Researcher: The target is a tetratricopeptide repeat protein from Verrucomicrobiota, possibly just one domain of it: MDILVGASVAELVRDEVYLRSVARVQVKGKTKPVDVFTFTAARGEETDPEFLKWLETYEEALEKFRVRHFTDAKILFSRFLEFYPDDLLAKMYLHRALQYEQAPPDEAWEAIEVFKKK

The starting design is a 75-residue minibinder: QEEVLELIALALASDGSDEVFPESVREAARRRGVVIVTAADVREVRREGRRRGLSRAGIARRFLNLREVLRRRAQ

Computed backbone of the complex, before any changes:
Amino acid sequence: MDILVGASVAELVRDEVYLRSVARVQVKGKTKPVDVFTFTAARGEETDPEFLKWLETYEEALEKFRVRHFTDAKILFSRFLEFYPDDLLAKMYLHRALQYEQAPPDEAWEAIEVFKKK
Amino acid sequence: QEEVLELIALALASDGSDEVFPESVREAARRRGVVIVTAADVREVRREGRRRGLSRAGIARRFLNLREVLRRRAQ
């Protein structure tokens, strides 16, 4: 079960929960893409420090992916998946990093999810 | 998964911080096991938590369980 929030809600709760970036999405009719997040753990509870370390690794991997550093993103997502092998987001991004390392997207690509709607 | 992201993006683009999401969007997300949370939902969870005397950690835990919290209020 996933909880999904936008950037405004993420900012409101960042002192209460650890957030995880999901995607950046282009919305028809808007000039700015929308950042989507999920909740991972409550702050102020006993949280496995290894989980928090790997969450940071995931976020770094995604940053590398977004700036077209696909080899670095591949390495970091692969490390994350050694500890969380069933993570669907990391699997998706690793797959994309592998593809784009071999066949980089054109210069207009910005790591933004664009939905094909008519 | 991609359809859920599209639904959420459309809802958020309609200035969703305090907006009531269309029931069709909320229902489609619910069928896929996803809870879309607004700023109004967050403020209500905090208000209820303070009224109940919950600690900061207790309120944070309610955010993680927002599906159950929001079901109780949907009476």

How does it sit?

Modeller: Its first helix lies against the target's Leu4, Val27, Val34, Val36 and Phe115. A binder loop makes backbone hydrogen bonds with the target's Asp2 and Leu4, while the third and fourth helices cover a patch around the target's Val13, Glu16 and Phe39. All structures and outcomes here come from computation, not measurement.

Researcher: The binder's Arg46, in the third helix, salt-bridges to target Glu16 and hydrogen-bonds to the backbone of target Leu12. Should I worry about changing arginine 46 to glutamine?

Modeller: Yes, binding is predicted to worsen, and no reliable pose emerges. Uncharged glutamine cannot form the salt bridge, which probably explains the loss.

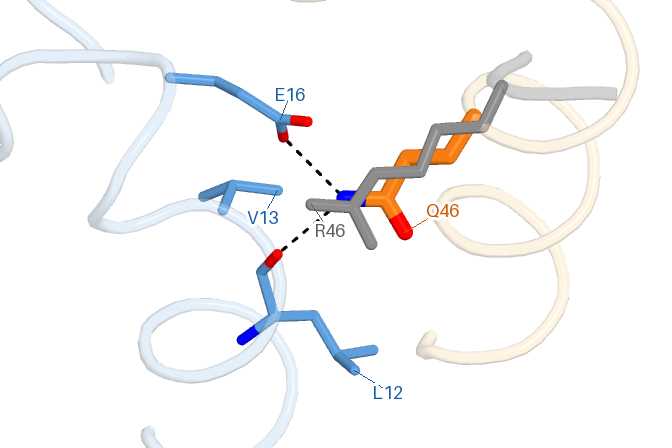
Arginine 46 to glutamine, with the old side chain gray, the new one orange and target Leu12, Val13 and Glu16 blue. In every panel, a dashed line is a polar contact in that particular model; the text follows the consensus of the predictions, so the two can differ.

Researcher: Leu5, in the binder's first helix, rests on target Phe115. Does leucine 5 to arginine loosen the hold?

Modeller: Yes, the predicted hold is reduced and the placement becomes uncertain. A charge likely suits this greasy surface poorly.

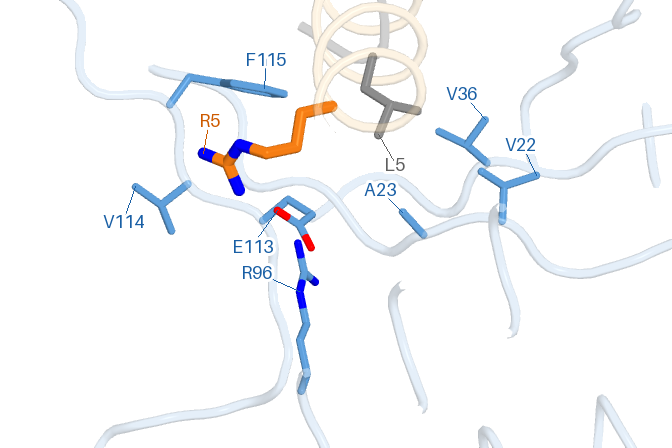
Leucine 5 to arginine, overlaid on the earlier pose, near target Val22, Val36 and Phe115.

Researcher: The next step combines serine 17 to alanine, arginine 46 to proline and phenylalanine 63 to glycine. The binder's loop residue Ser17 grazes target Ser8, Arg46 holds target Glu16, and fourth-helix Phe63 covers target Val13, Glu16, Val17 and Phe39. Is this a stronger binder?

Modeller: No, it is predicted to be weaker, without a dependable pose. Losing the bridge, losing the ring or disturbing the helices could each contribute.

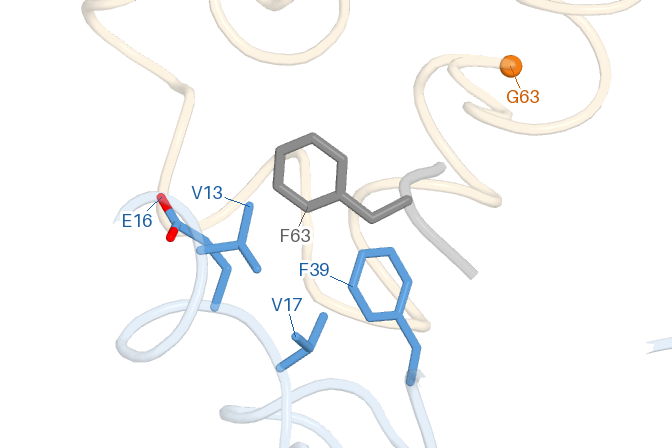
Phenylalanine 63 to glycine, overlaid on the earlier pose, with target Val13, Glu16, Val17 and Phe39.

Researcher: Ala60, in the binder's fourth helix, touches target Glu16 and Ala42. Should alanine 60 to methionine bind worse than the current lead?

Modeller: No, about the same in the model, so it isn't kept. Methionine touches only Glu16, and its extra length apparently adds nothing.

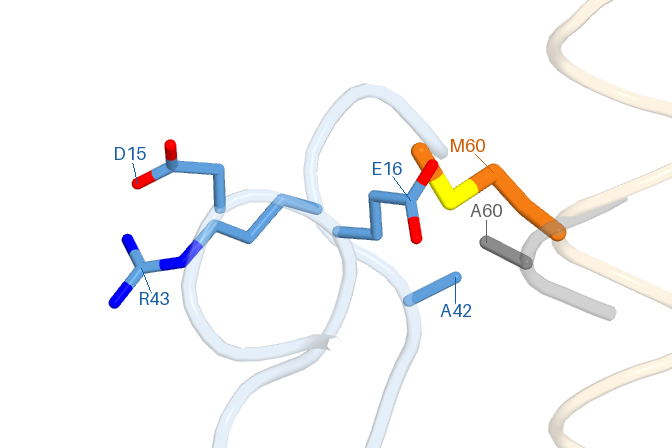
Alanine 60 to methionine, near target Glu16 and Ala42.

Researcher: The binder's loop residue Thr38 brushes target Val9, and fourth-helix Arg61 salt-bridges to target Glu45. What follows from threonine 38 to serine plus arginine 61 to isoleucine?

Modeller: Predicted binding strengthens, making this the current lead. Serine still brushes Val9, while isoleucine just reaches target Ala42. That bridge seems dispensable, but the contacts don't explain the gain.

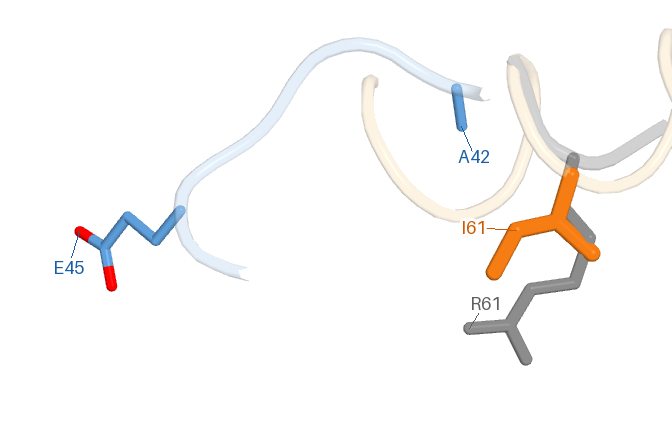
Arginine 61 to isoleucine, with target Ala42 and Glu45.

Researcher: The binder's Arg46 still engages target Leu12 and Glu16. If I change arginine 46 to phenylalanine, does binding go down?

Modeller: Yes, it is predicted to drop sharply, with no trustworthy pose. The ring can supply neither of arginine's polar bonds, a likely cause.

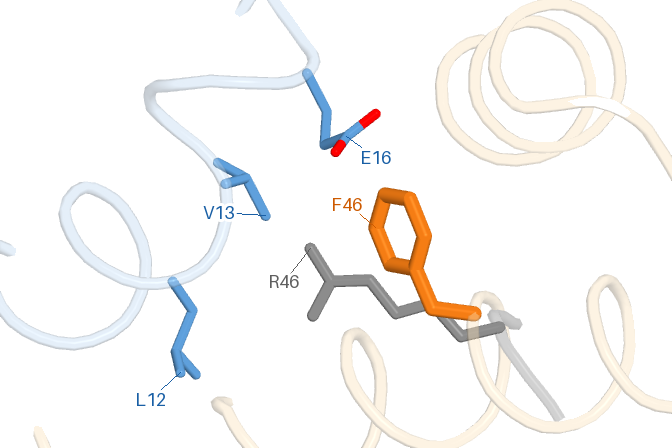
Arginine 46 to phenylalanine, with target Leu12, Val13 and Glu16.

Researcher: Might isoleucine 8 to valine, valine 42 to glutamate and arginine 46 to glutamate together wreck binding? The binder's first-helix Ile8 contacts target Leu4, Val5 and Val36, third-helix Val42 meets target Val13, and Arg46 has its usual partners.

Modeller: Yes, predicted binding is far worse and the pose is unresolved. Glu46 could repel target Glu16, Glu42 puts charge against a nonpolar residue, and Val8 fills less space. Their shares can't be separated.

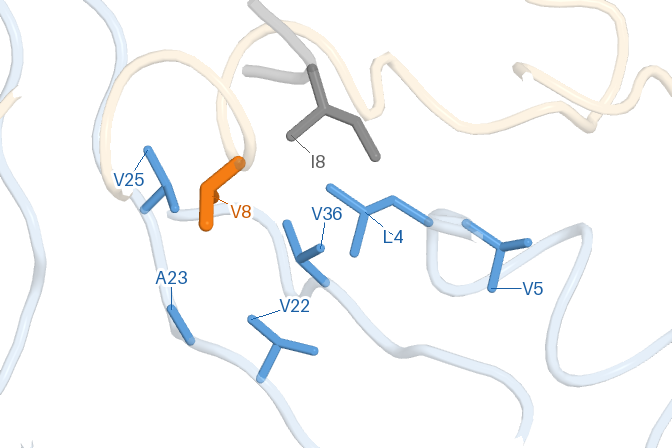
Isoleucine 8 to valine, overlaid on the earlier pose, near target Leu4, Val5 and Val36.

Researcher: Ala39, in the binder's third helix, lightly touches target Val9 and Leu12. Does alanine 39 to glutamate weaken the grip?

Modeller: Yes, in the model it does. Glutamate hydrogen-bonds to target Ser8 and leans on Leu12, but the binder's Ala13 loses target Val27 and Lys30, and its Asp18 loses a hydrogen bond to target Val9's backbone. Those losses may outweigh the gain.

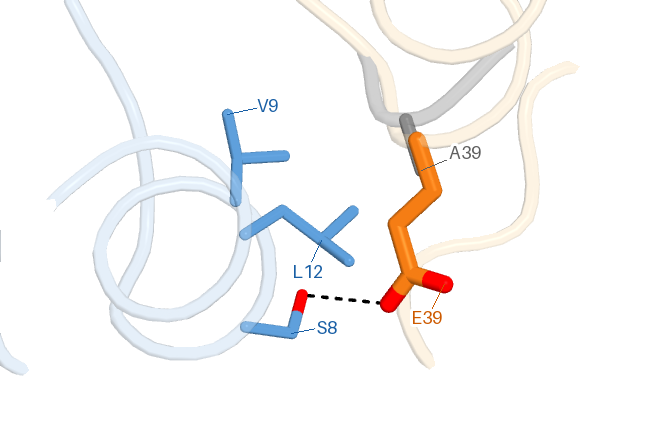
Alanine 39 to glutamate, with target Ser8, Val9 and Leu12.

Researcher: The binder's own Leu12, in the first helix, lies on target Gly6 and Val34. Is leucine 12 to phenylalanine stronger?

Modeller: No, it is expected to bind about as well, so the lead stays. The ring keeps both partners, and binder Leu5 and Leu10 pick up target Val25 and Val27, respectively. Either large hydrophobic side chain seems adequate.

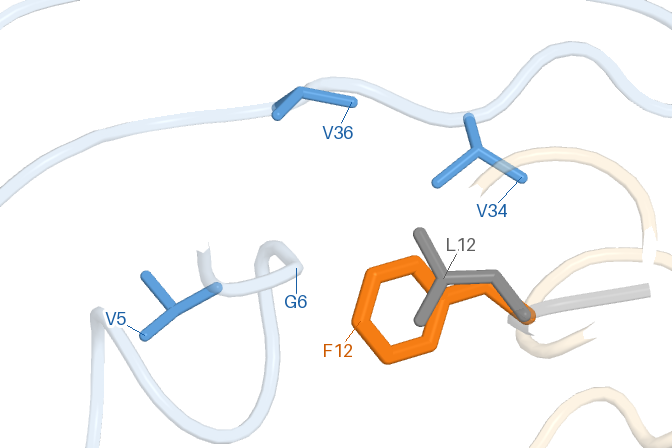
Leucine 12 to phenylalanine, near target Gly6 and Val34.

Researcher: Now take isoleucine 8 to methionine, valine 35 to threonine and isoleucine 61 to arginine. The binder's Ile8 meets target Leu4, Val5 and Val36, Val35 pairs its loop backbone with target Asp2 and Leu4, and Ile61 grazes target Ala42. Should this bind worse?

Modeller: No, it is predicted to bind better and becomes the current lead. Met8 and Thr35 keep those contacts, Arg61 finds no lasting partner, and binder Ala13 loses target Val27. Flexible methionine might fit better, but no substitution can be credited alone.

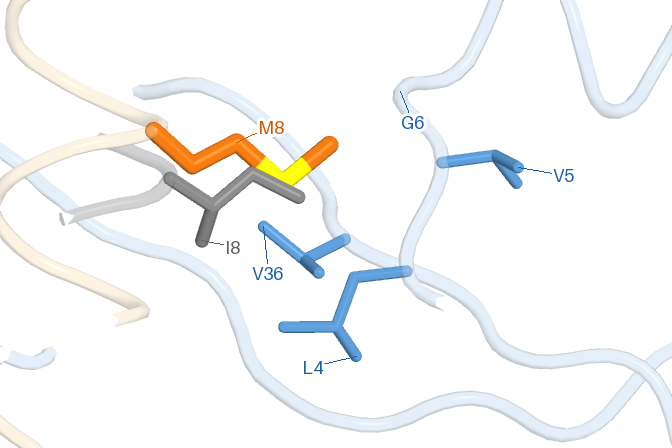
Isoleucine 8 to methionine, near target Leu4, Val5 and Val36.

Researcher: Val4, early in the binder's first helix, sits against target Leu4. What does valine 4 to proline do?

Modeller: Predicted binding is essentially unchanged, and it isn't adopted. Proline only skims Leu4, so that contact probably matters little.

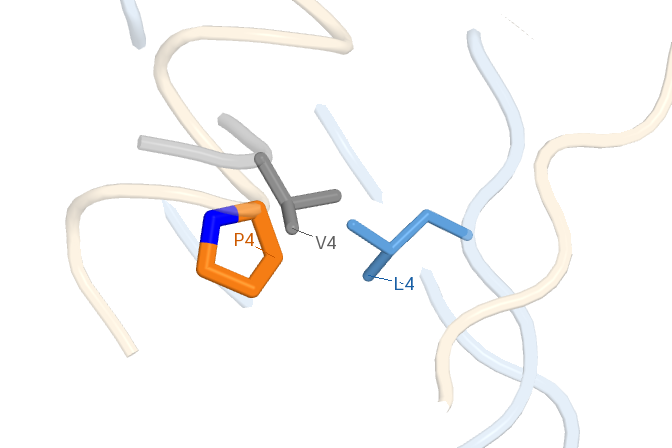
Valine 4 to proline, beside target Leu4.

Researcher: The binder's Phe63 still covers target Val13, Glu16, Val17 and Phe39. With phenylalanine 63 to histidine, does binding fall?

Modeller: Yes, steeply, by prediction. Histidine keeps only Val13 and Phe39, though binder Leu64 gains Phe39. A smaller, polar ring likely suits this largely hydrophobic patch badly.

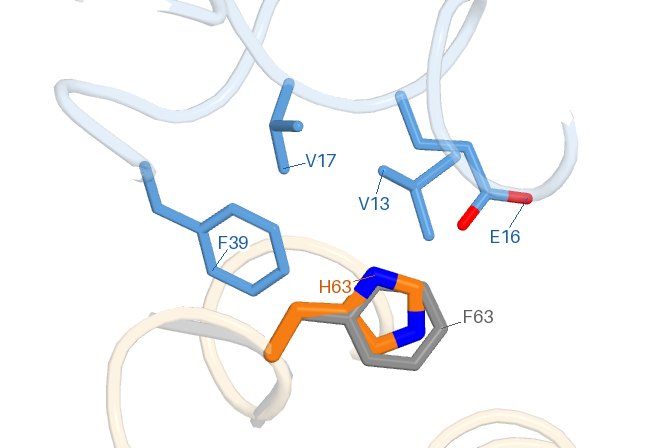
Phenylalanine 63 to histidine, with target Val13, Glu16, Val17 and Phe39.

Researcher: Should I fear combining glutamate 2 to arginine, glutamate 27 to arginine and phenylalanine 63 to leucine? The binder's Glu2 lies near like-charged target Glu113, second-helix Glu27 has no regular partner, and Phe63 fills that same patch.

Modeller: No, modelled binding stays about level, and the lead stands. Arg2 bridges to Glu113 and touches target Phe115, but approaches target Arg96. Arg27 stays unengaged, while Leu63 keeps Val13 and Glu16. Leucine may pass because it is hydrophobic, or Arg2 may mask a loss.

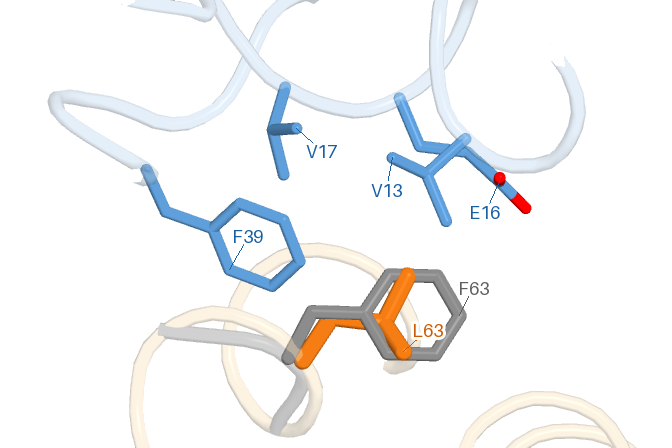
Phenylalanine 63 to leucine, with target Val13, Glu16, Val17 and Phe39.

Researcher: The binder's Leu12 now rests on target Val34. Does leucine 12 to serine reduce the hold?

Modeller: Yes, the computed hold weakens. Serine just grazes target Val25 and Val27, and binder Asp18 loses target Ser8. Unlike leucine or phenylalanine, it is probably too small and polar for these valines.

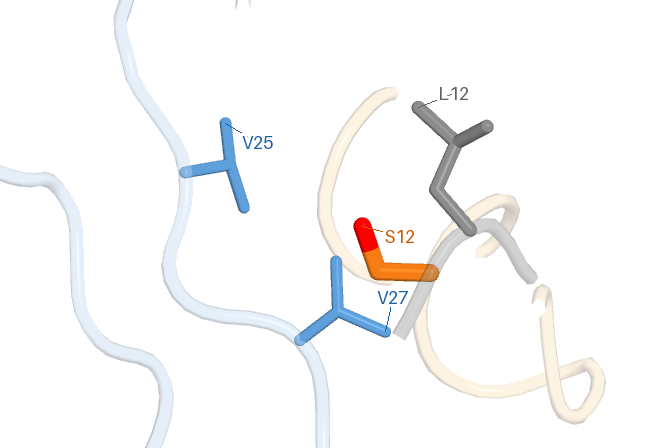
Leucine 12 to serine, with the old binder overlaid on the new pose, near target Val25 and Val27.

Researcher: Arg67, in the binder's fourth helix, hardly reaches target Asp2. Is arginine 67 to proline stronger?

Modeller: Yes, it is predicted stronger and becomes the current lead. Proline settles against target Ile3. That nonpolar contact may be the benefit, although proline could also reshape the helix.

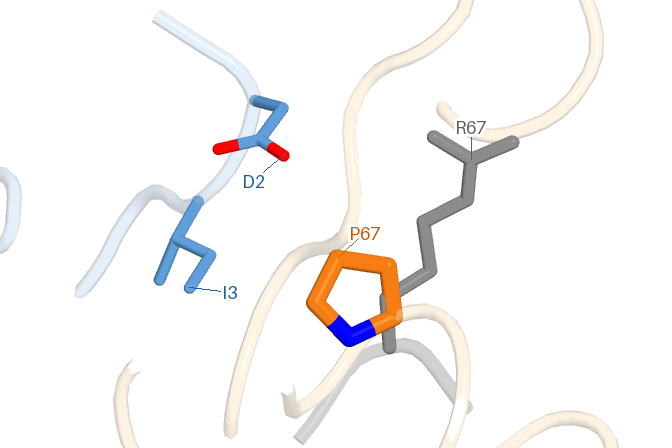
Arginine 67 to proline, with target Asp2 and Ile3.

Researcher: In this lead, the binder's Arg46 still bonds to target Leu12 and Glu16. Should arginine 46 to phenylalanine bind worse here?

Modeller: Yes, worse in the model, though less drastically than before. The ring lies against Glu16, neighbouring contacts shuffle, and binder Phe63 loses target Val17. Packing apparently cannot replace the polar bonds.

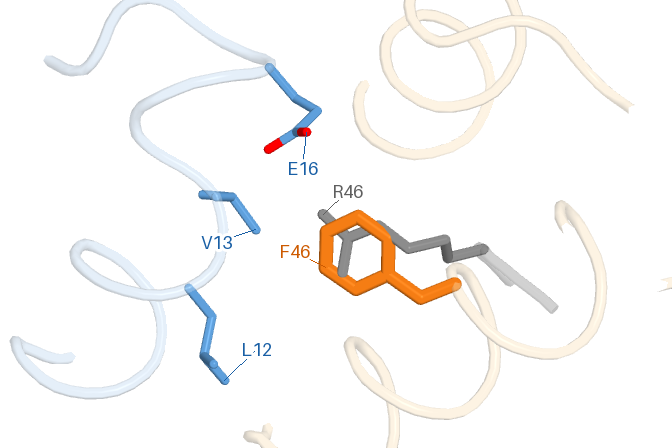
Arginine 46 to phenylalanine, with target Leu12, Val13 and Glu16.

Researcher: The binder's Val4 now only skims target Leu4. What consequence does valine 4 to proline have on this background?

Modeller: Predicted binding strengthens, and it is kept. Proline also skims Leu4, while binder Leu5 gains target Val25 and Ala13 loses target Lys30. Since the same substitution was neutral earlier, the effect seems indirect and dependent on context.

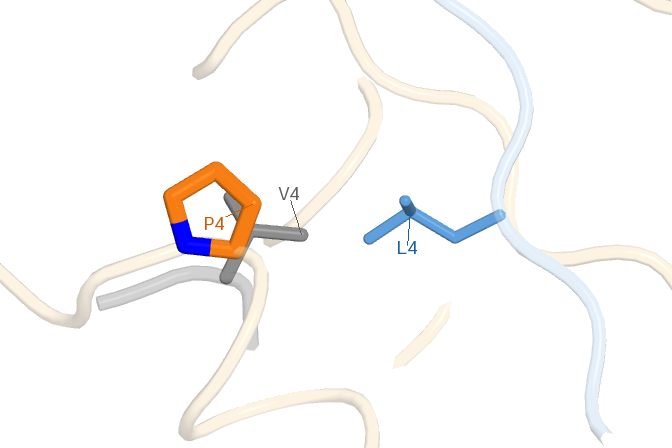
Valine 4 to proline, beside target Leu4.

Researcher: Which design comes out best?

Modeller: That last one, predicted to be far better than the start, with a confidently modelled interface: QEEPLELMALALASDGSDEVFPESVREAARRRGVTIVSAADVREVRREGRRRGLSRAGIARRFLNLPEVLRRRAQ

It carries Pro4, Met8, Thr35, Ser38 and Pro67. Position 61 is back to arginine, here bridging to target Glu45.

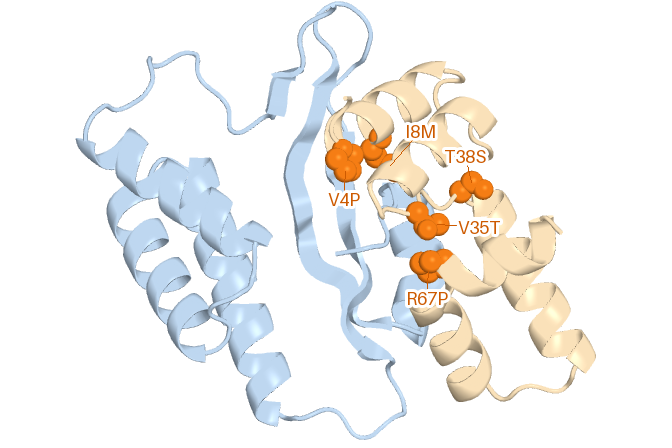
The final complex, with the target pale blue, the binder pale orange and side chains that differ from the start as orange spheres.

Researcher: What does this target want from a binder?

Modeller: The predictions favor hydrophobic side chains at binder positions 5, 8 and 12, covering the target's Leu4, Phe115 and neighbouring valines. They favor arginine at 46 for target Glu16 and the Leu12 backbone, and phenylalanine, or possibly leucine, at 63 over target Val13. Backbone pairing from binder positions 35 and 37 to the target's N-terminal stretch persists in the best design. Proline helps at 67 and, depending on context, at 4. The predictions argue against arginine at 5, serine at 12, glutamate at 39, histidine at 63 and every replacement tried for Arg46.